# Mutating a minibinder against PTS sugar transporter subunit IIB

The target is PTS sugar transporter subunit IIB from Bacillota.

Target sequence: MKILLVCAGGMSTSILMNKMKKYWASIEVPLDVEAVGLAEYNEHYQDFDVILIGPQVSYRQSMIEKETGKPCAAINSTDYALGNCDRIYEQVKTLYEEMENA

Starting binder sequence: SMEETFKQRLIKEFGASEEDAIFRLEGMRILAEVVLRENPGLGKKKIKEKVFKMLDEAGKKANPKALKIFKKVVENVVEEQ

Structure prediction before any mutation:
């Protein structure tokens, strides 16, 4: 899976990516995840299949979808806060299904 | 600070790593701020009730004492507004 995470930055972003890497490894799914800010995603999105959007910047989802043409989802804010990577994984699976059916 | 106090409680009482404690505290702040932003006409009491319900539903398997700490963090964030 190749995921671009668009976020506001900060320590929690790095920690979330590490939690995602651990969870994907535990279910034996390859993961390539990178995080970028709102100023940078336009230069990076082309190498990725889907976009996850940090809950802090979820209001940008429609614009990011429009500008990139990629399947996008805002991470559920409760699942983010509780670190429910199994639920975040299901959000990503839904994006891949949307990509395959488009 | 209150944030340091909550961090030390998560580490000491629940065996969280420092990294996990930081993530949880920032996560609770973000959750409260998102709900506030998405409901601009809703009073603080209603915002707190909404976030508490969300935490109870998504955290059904979580330690109830840890959820209590998370709810106190949410209260503090909402009252800062």
């Amino acid at each position: 899976m190749k995921i671009l995470l668009v976020c506001a930055g900060g320590m929690s972003t790095s920690i979330l990516m590490n939690k995602m890497k651990k969870y994907w490894a535990s279910i034996e799914v390859p993961l390539d995840v990178e995080a970028v800010g709102l100023a940078e995603y336009n230069e990076h999105y082309q190498d990725f299949d889907v976009i996850l959007i940090g809950p802090q910047v979820s209001y940008r989802q429609s614009m990011i979808e429009k500008e990139t043409g990629k399947p996008c989802a805002a991470i559920n804010s409760t699942d983010y806060a509780l670190g429910n990577c199994d639920r975040i994984y299901e959000q990503v699976k839904t994006l891949y299904e949307e990509m395959e059916n488009a | 600070s209150m944030e340091e106090t909550f961090k030390q409680r998560l580490i000491k009482e629940f065996g969280a790593s420092e990294e996990d404690a930081i993530f949880r505290l920032e996560g609770m702040r973000i959750l409260a701020e998102v709900v506030l932003r998405e409901n601009p006409g809703l009073g603080k009491k209603k915002i707190k009730e909404k976030v508490f319900k969300m935490l109870d539903e998504a955290g059904k398997k979580a330690n109830p004492k840890a959820l209590k700490i998370f709810k106190k963090v949410v209260e503090n964030v909402v009252e800062e507004q």

Every structure and binding outcome here is a computed prediction, not a measurement.

## 1. Ile30Val

Is Ile30Val good or bad for binding?

Prediction: Neither good nor bad. In binder helix 2, Ile30 rests against the target's Pro55, Gln56 and Tyr80. The shorter valine keeps the first two but loses Tyr80, and binder Glu26 loses some contact with target Ser12. These losses appear to cost little. The starting design remains the template, the design on which each new mutant is built.

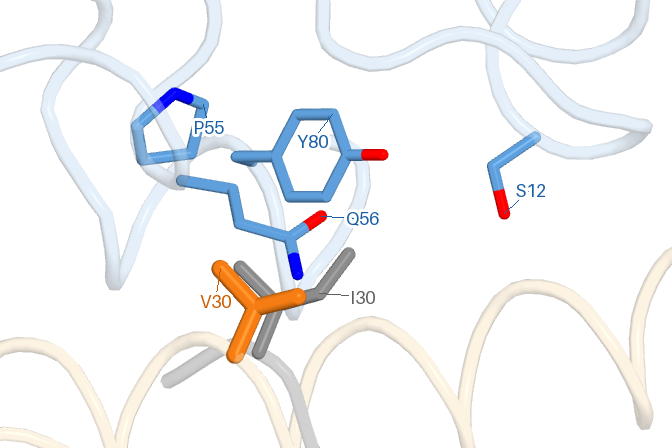
Ile30Val, with the old side chain in gray, the new one in orange, and target Ser12, Pro55, Gln56 and Tyr80 in blue. Each close-up shows one of several predicted models, with close polar atoms joined by dashes; some don't hold up in repeat predictions, and the text doesn't count them.

## 2. Ile30Glu

Does the Ile30Glu mutant lose affinity for the target?

Prediction: Yes, expected affinity drops sharply, and the binder can no longer be placed reliably. Glutamate brings a charge to where isoleucine meets target Pro55, Gln56 and Tyr80. Since valine is tolerated, this patch probably needs a nonpolar partner.

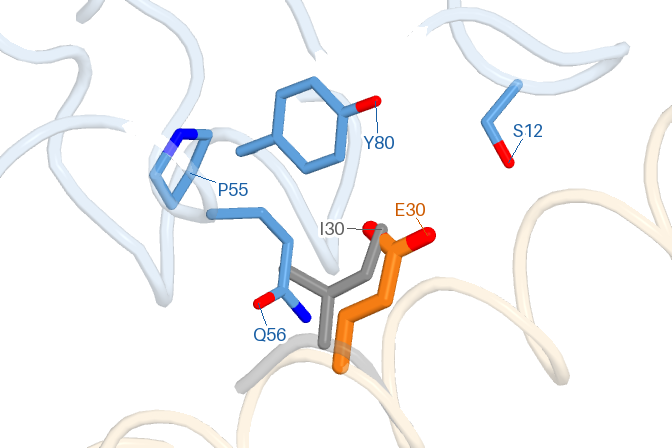
Ile30Glu beside target Ser12, Pro55, Gln56 and Tyr80.

## 3. Gly27Ser

Will Gly27Ser let the binder engage the target more strongly?

Prediction: No, modelled binding is far weaker. Gly27, in binder helix 2, only grazes target Ala81. The mutant has no dependable bound structure, so the cause is uncertain, but the helix may pass too close to the target to admit even a small side chain.

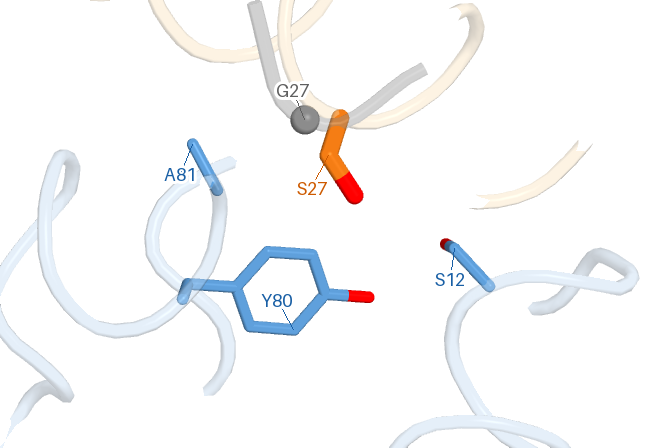
Gly27Ser near target Ser12, Tyr80 and Ala81.

## 4. Gly27Asp

What is the call on Gly27Asp: keep, cut, or indifferent?

Prediction: Cut; computed binding worsens greatly, and no convincing complex emerges. Aspartate adds both volume and charge where glycine approaches target Ala81. Neutral serine also fails, so crowding is the simpler inference.

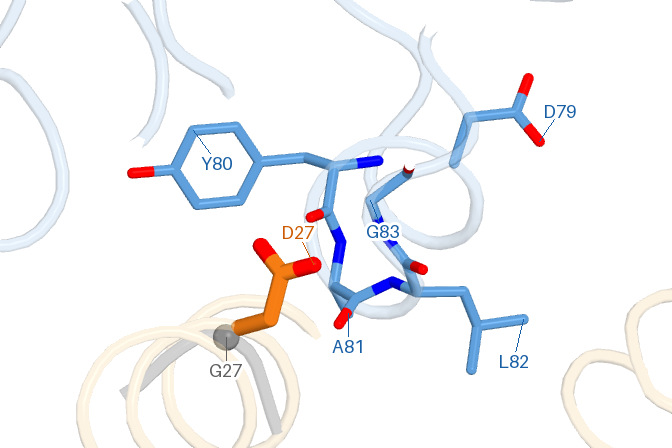
Gly27Asp laid onto the template's pose, with target Asp79, Tyr80, Ala81, Leu82 and Gly83.

## 5. Ala58Arg

Does binding survive Ala58Arg intact?

Prediction: Yes, and it is expected to improve. Ala58, in binder helix 3, touches only target Thr78. Arginine stretches along target Asn76, Thr78 and Asp79 and forms a salt bridge with Asp79, while its backbone hydrogen-bonds to Asn84.

These gains seem to outweigh the nearby positive charge of target Arg87, along with contacts lost from binder Glu26 to target Ser12 and from binder Ile30 to target Tyr80. This mutant becomes the template.

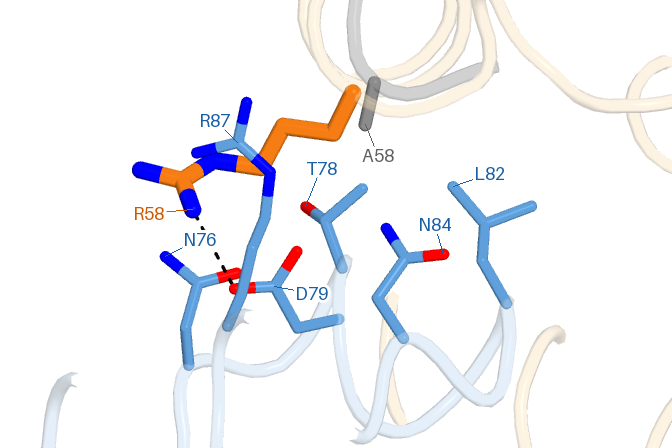
Ala58Arg among target Asn76, Thr78, Asp79, Leu82, Asn84 and Arg87.

## 6. Arg58Leu

Is Arg58Leu good or bad for binding?

Prediction: Bad, by a large computed margin. Leucine touches target Leu82 but gives up all of arginine's contacts, including the salt bridge to target Asp79. Binder Glu26 regains its fuller contact with target Ser12, while binder Met28 leaves target Ala81. A hydrophobic contact is apparently a poor exchange for the charge pair.

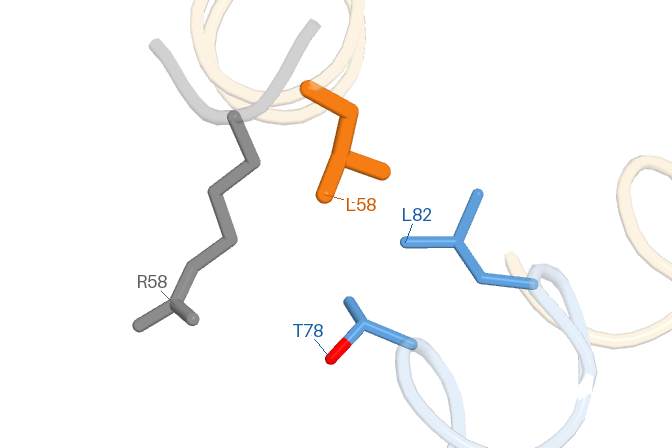
Arg58Leu, with the old binder laid onto the new pose beside target Thr78 and Leu82.

## 7. Gly27Tyr + Met28Leu

Does the Gly27Tyr + Met28Leu mutant lose affinity for the target?

Prediction: Yes, the predicted loss is large, and the binder's placement becomes uncertain. In the template, Gly27 skims target Tyr80 and Ala81, and Met28 lies against target Ala81 and Leu82. The earlier glycine replacements make the bulky tyrosine the likelier cause, though this pair cannot separate the two mutations.

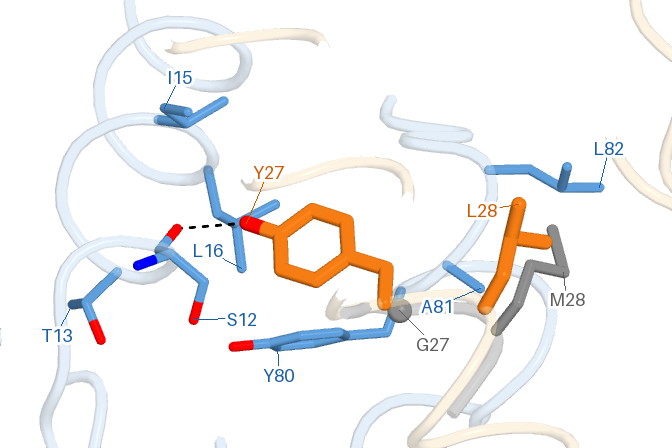
Gly27Tyr + Met28Leu with target residues including Ser12, Leu16, Tyr80, Ala81 and Leu82.

## 8. Glu26Ser + Arg58Ser

Will Glu26Ser + Arg58Ser let the binder engage the target more strongly?

Prediction: No, it is expected to engage less strongly. In binder helix 2, Glu26 hydrogen-bonds to target Ser12, which serine scarcely reaches. Binder Ser58 keeps contact with target Thr78 and the backbone bond to Asn84, but loses Asn76 and Asp79. Either shortened side chain could be responsible, and renewed contact between binder Ile30 and target Tyr80 does not compensate.

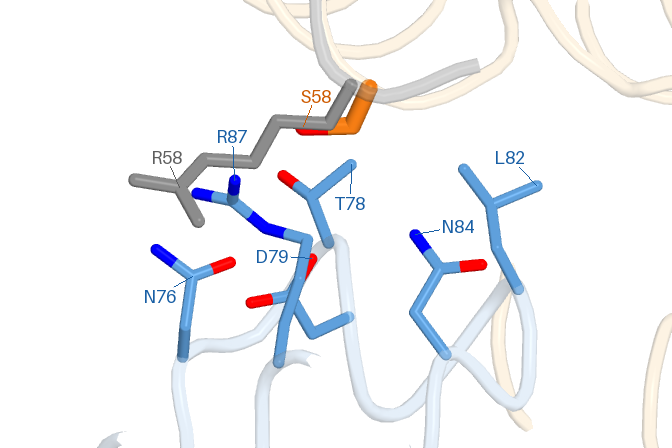
Arg58Ser with target Asn76, Thr78, Asp79, Leu82, Asn84 and Arg87.

## 9. Ile30Val

With Arg58 now in the template, is Ile30Val a keep, a cut, or indifferent?

Prediction: Indifferent; modelled binding is flat. Isoleucine and valine both sit against target Pro55 and Gln56, so isoleucine's extra carbon seems to add little. The template retains Ile30.

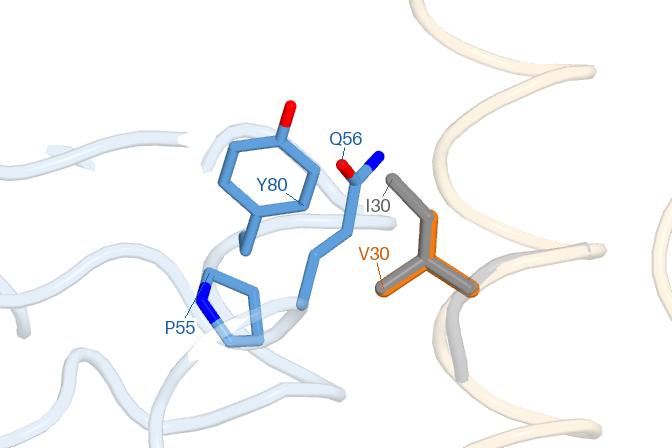
Ile30Val beside target Pro55, Gln56 and Tyr80.

## 10. Met28Leu + Ile69Leu

Does binding survive Met28Leu + Ile69Leu intact?

Prediction: Yes, and computed binding improves. Binder Leu28 keeps methionine's contact with target Ala81 but not Leu82. Position 69, in binder helix 4, has no lasting target contact before or after. Binder Arg24 is no longer close to target Lys19, which may ease repulsion, but the contacts offer no firm explanation and neither mutation can be credited alone. Both enter the template.

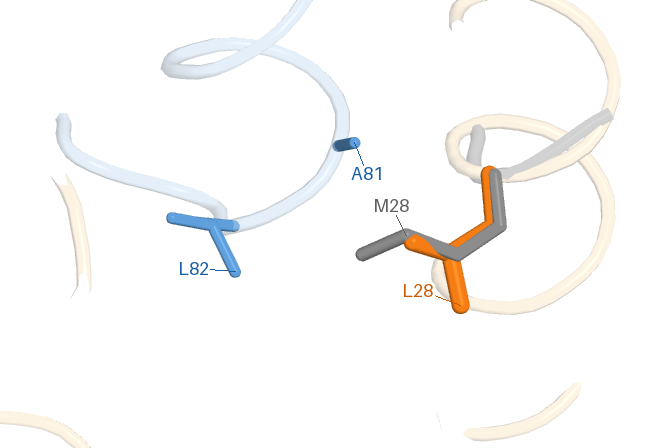
Met28Leu beside target Ala81 and Leu82.

## 11. Gly27Gln + Arg37His

Is Gly27Gln + Arg37His good or bad for binding?

Prediction: Very bad, with no reliable modelled complex. Glutamine may crowd target Tyr80 and Ala81, which glycine only brushes. Farther along binder helix 2, histidine may be too short to keep Arg37's hydrogen bond to target Ser58. The result fits the other Gly27 replacements and leaves the separate effect of Arg37His unknown.

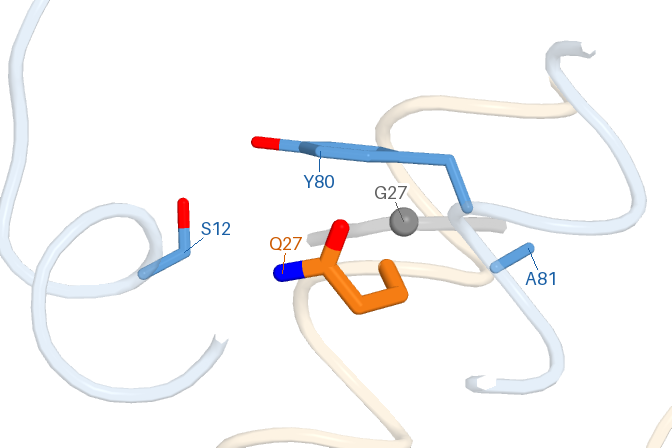
Gly27Gln near target Ser12, Tyr80 and Ala81.

## 12. Arg24Ser

Does the Arg24Ser mutant lose affinity for the target?

Prediction: No, predicted affinity is preserved. Arg24, in binder helix 2, hydrogen-bonds to the backbone of target Ala81 and Leu82 and leans on Leu82, whereas serine merely grazes Ala81. Those bonds may be worth little, or a bond gained from binder Glu26 to the backbone of target Ser12 may offset them. The template is unchanged.

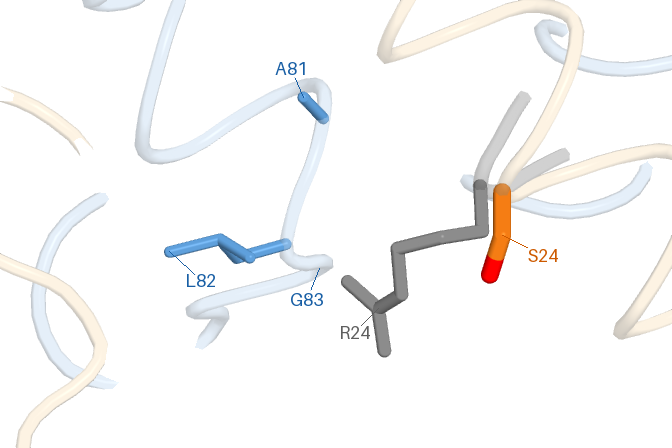
Arg24Ser beside target Ala81, Leu82 and Gly83.

## 13. Leu28Tyr

Will Leu28Tyr let the binder engage the target more strongly?

Prediction: No, it is predicted to engage far less strongly. Tyrosine touches target Ala81 as leucine does, but binder Arg24 and Phe70 both stop packing against target Leu82. The large ring plausibly disturbs the fit of its neighbors around that hydrophobic side chain.

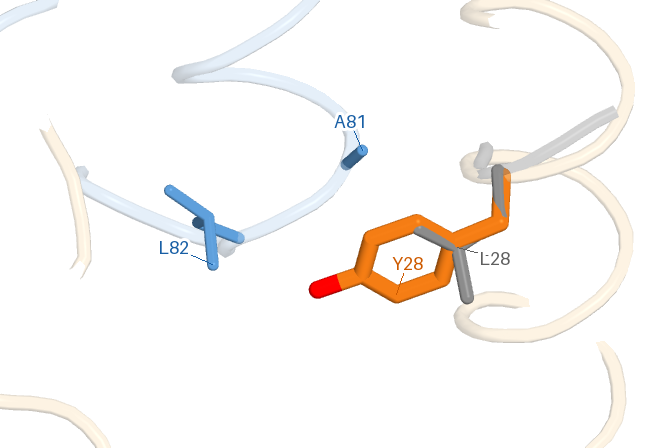
Leu28Tyr beside target Ala81 and Leu82.

## 14. Phe23Gln + Leu31Tyr

What is the call on Phe23Gln + Leu31Tyr: keep, cut, or indifferent?

Prediction: Cut; expected binding is much worse, and no trustworthy bound arrangement remains. In binder helix 2, Phe23 spans target Ser12, Ile15, Leu16, Lys19 and Tyr80, while Leu31 fits against target Ser77, Thr78 and Ala81. Glutamine removes a broad hydrophobic face, and tyrosine may overfill leucine's space. Either or both could be responsible.

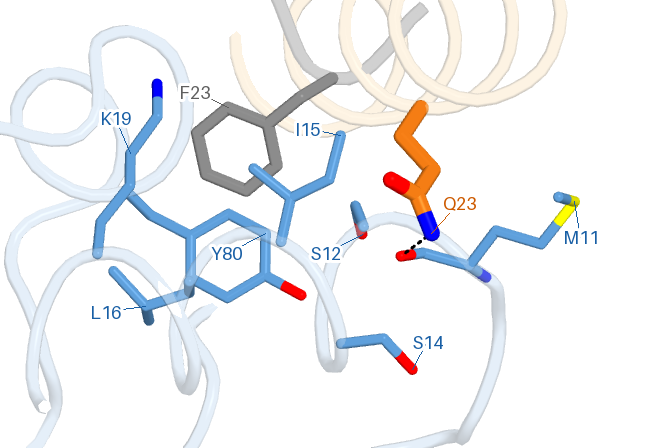
Phe23Gln with target residues including Ser12, Ile15, Leu16, Lys19 and Tyr80.

## 15. Asp20Tyr + Leu31Phe

Does binding survive Asp20Tyr + Leu31Phe intact?

Prediction: No, modelled binding weakens severely. At position 20 of binder helix 2, tyrosine trades a salt bridge with target Lys19 for contact with Ile15. Binder Phe31 keeps leucine's partners, but binder Phe23 loses target Leu16 and Tyr80, and binder Arg24 again nears target Lys19. Poorer charge pairing and added bulk are both plausible causes.

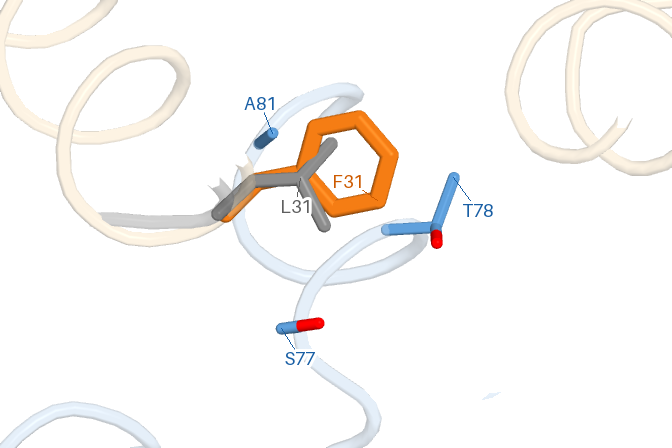
Leu31Phe against target Ser77, Thr78 and Ala81.

## 16. Arg24Tyr

Is Arg24Tyr good or bad for binding?

Prediction: Good; computed binding improves. Tyrosine drops arginine's hydrogen bonds to the target backbone but stays against target Leu82. Binder Glu26 gains bonds to the backbone of target Met11 and Ser12, and binder Phe23 exchanges target Tyr80 for Gly83.

Serine also removes the charge, without benefit, so the gain may come from the ring's fit on target Leu82 and the adjustments around it. This mutant becomes the template.

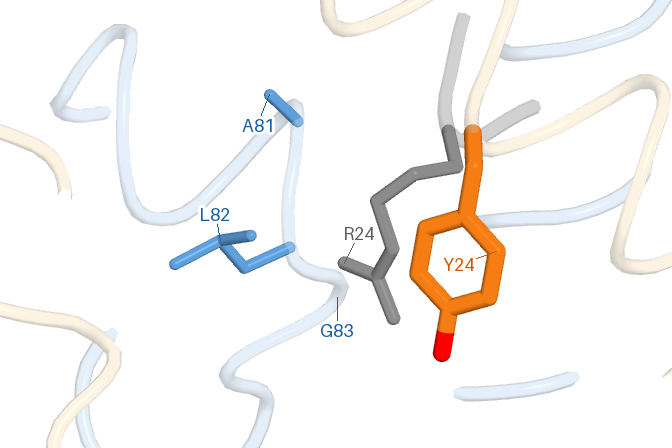
Arg24Tyr beside target Ala81, Leu82 and Gly83.

## 17. Arg58Tyr

Does the Arg58Tyr mutant lose affinity for the target?

Prediction: Yes, expected affinity falls steeply. Tyrosine still covers target Asn76, Thr78 and Asp79, keeps the backbone bond to Asn84 and adds packing against Arg87. However, the salt bridge to Asp79 disappears, and binder Leu31 loses target Ala81. Covering this polar surface seems insufficient without the complementary charge.

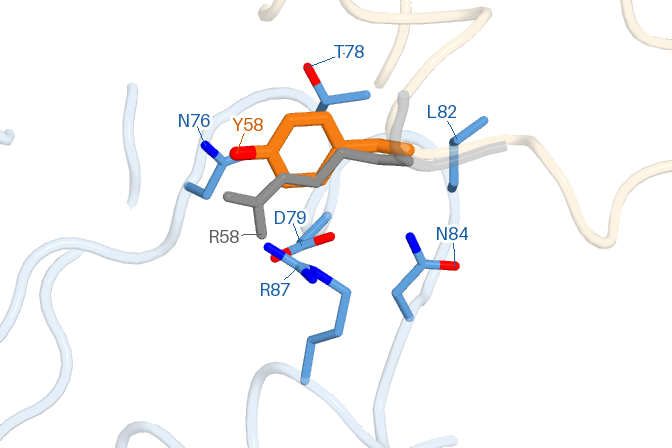
Arg58Tyr among target Asn76, Thr78, Asp79, Leu82, Asn84 and Arg87.

## 18. Arg58Asn

Will Arg58Asn let the binder engage the target more strongly?

Prediction: No, modelled binding is weaker. Asparagine retains target Thr78 and the backbone bond to Asn84 but loses Asn76 and Asp79, and binder Leu31 again leaves target Ala81. The missing salt bridge is the likely cost. The decline is milder than with leucine or tyrosine, perhaps because a small polar group suits this surface better. Arg58 stays.

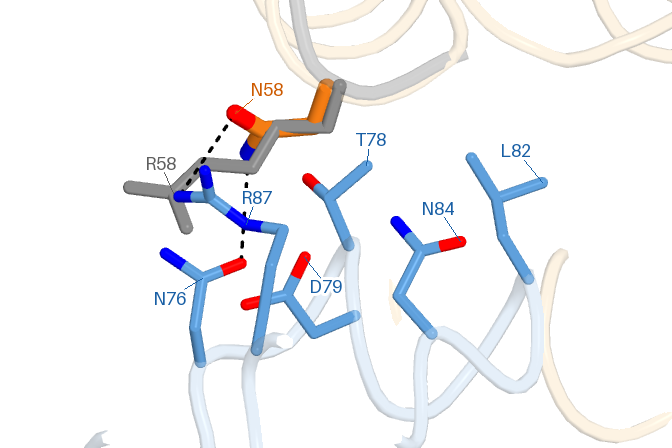
Arg58Asn among target Asn76, Thr78, Asp79, Leu82, Asn84 and Arg87.

## The resulting design

The best design is mutant 16, which carries Arg24Tyr + Met28Leu + Ala58Arg + Ile69Leu. It is predicted to bind far better than the starting design, and its interface is modelled with confidence.

Final binder sequence: SMEETFKQRLIKEFGASEEDAIFYLEGLRILAEVVLRENPGLGKKKIKEKVFKMLDERGKKANPKALKLFKKVVENVVEEQ

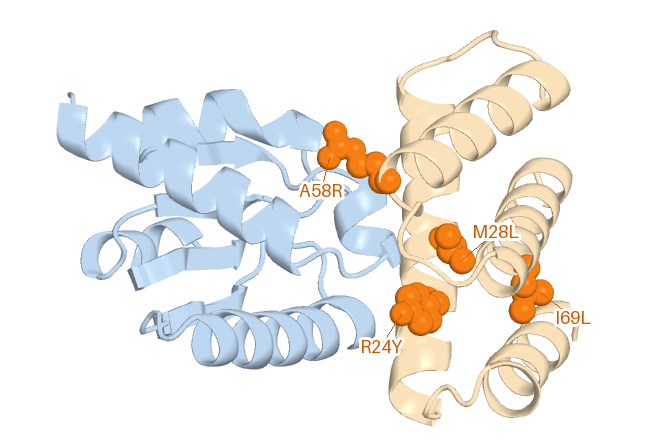
The whole final complex, with the target in pale blue, the binder in pale orange and side chains that differ from the start as orange spheres.

## What this target wants from a binder

The predictions favor a largely hydrophobic face on binder helix 2. Phe23 covers target Ile15 and Leu16, Leu31 meets target Ser77, Thr78 and Ala81, and isoleucine or valine at position 30 suits target Pro55 and Gln56. Tyrosine is preferred at binder position 24, where it joins Leu55 and Phe70 around target Leu82. Binder Leu28 and Leu69 are supported only as a pair.

Among polar contacts, the clearest preference is for binder Arg58, whose long, positive side chain reaches target Asp79. The final model also pairs binder Asp20, Glu26, Arg37 and Lys61 with target Lys19, Ser12, Ser58 and Asp86, respectively, though none of these is tested alone.

The predictions favor keeping glycine at binder position 27, where every mutant with a side chain fares far worse. They argue against a negative charge at 30, a bulky ring at 28 and uncharged replacements at 58. Aromatic residues at 31 and a polar residue at 23 also look unfavorable, although that evidence comes only from double mutants.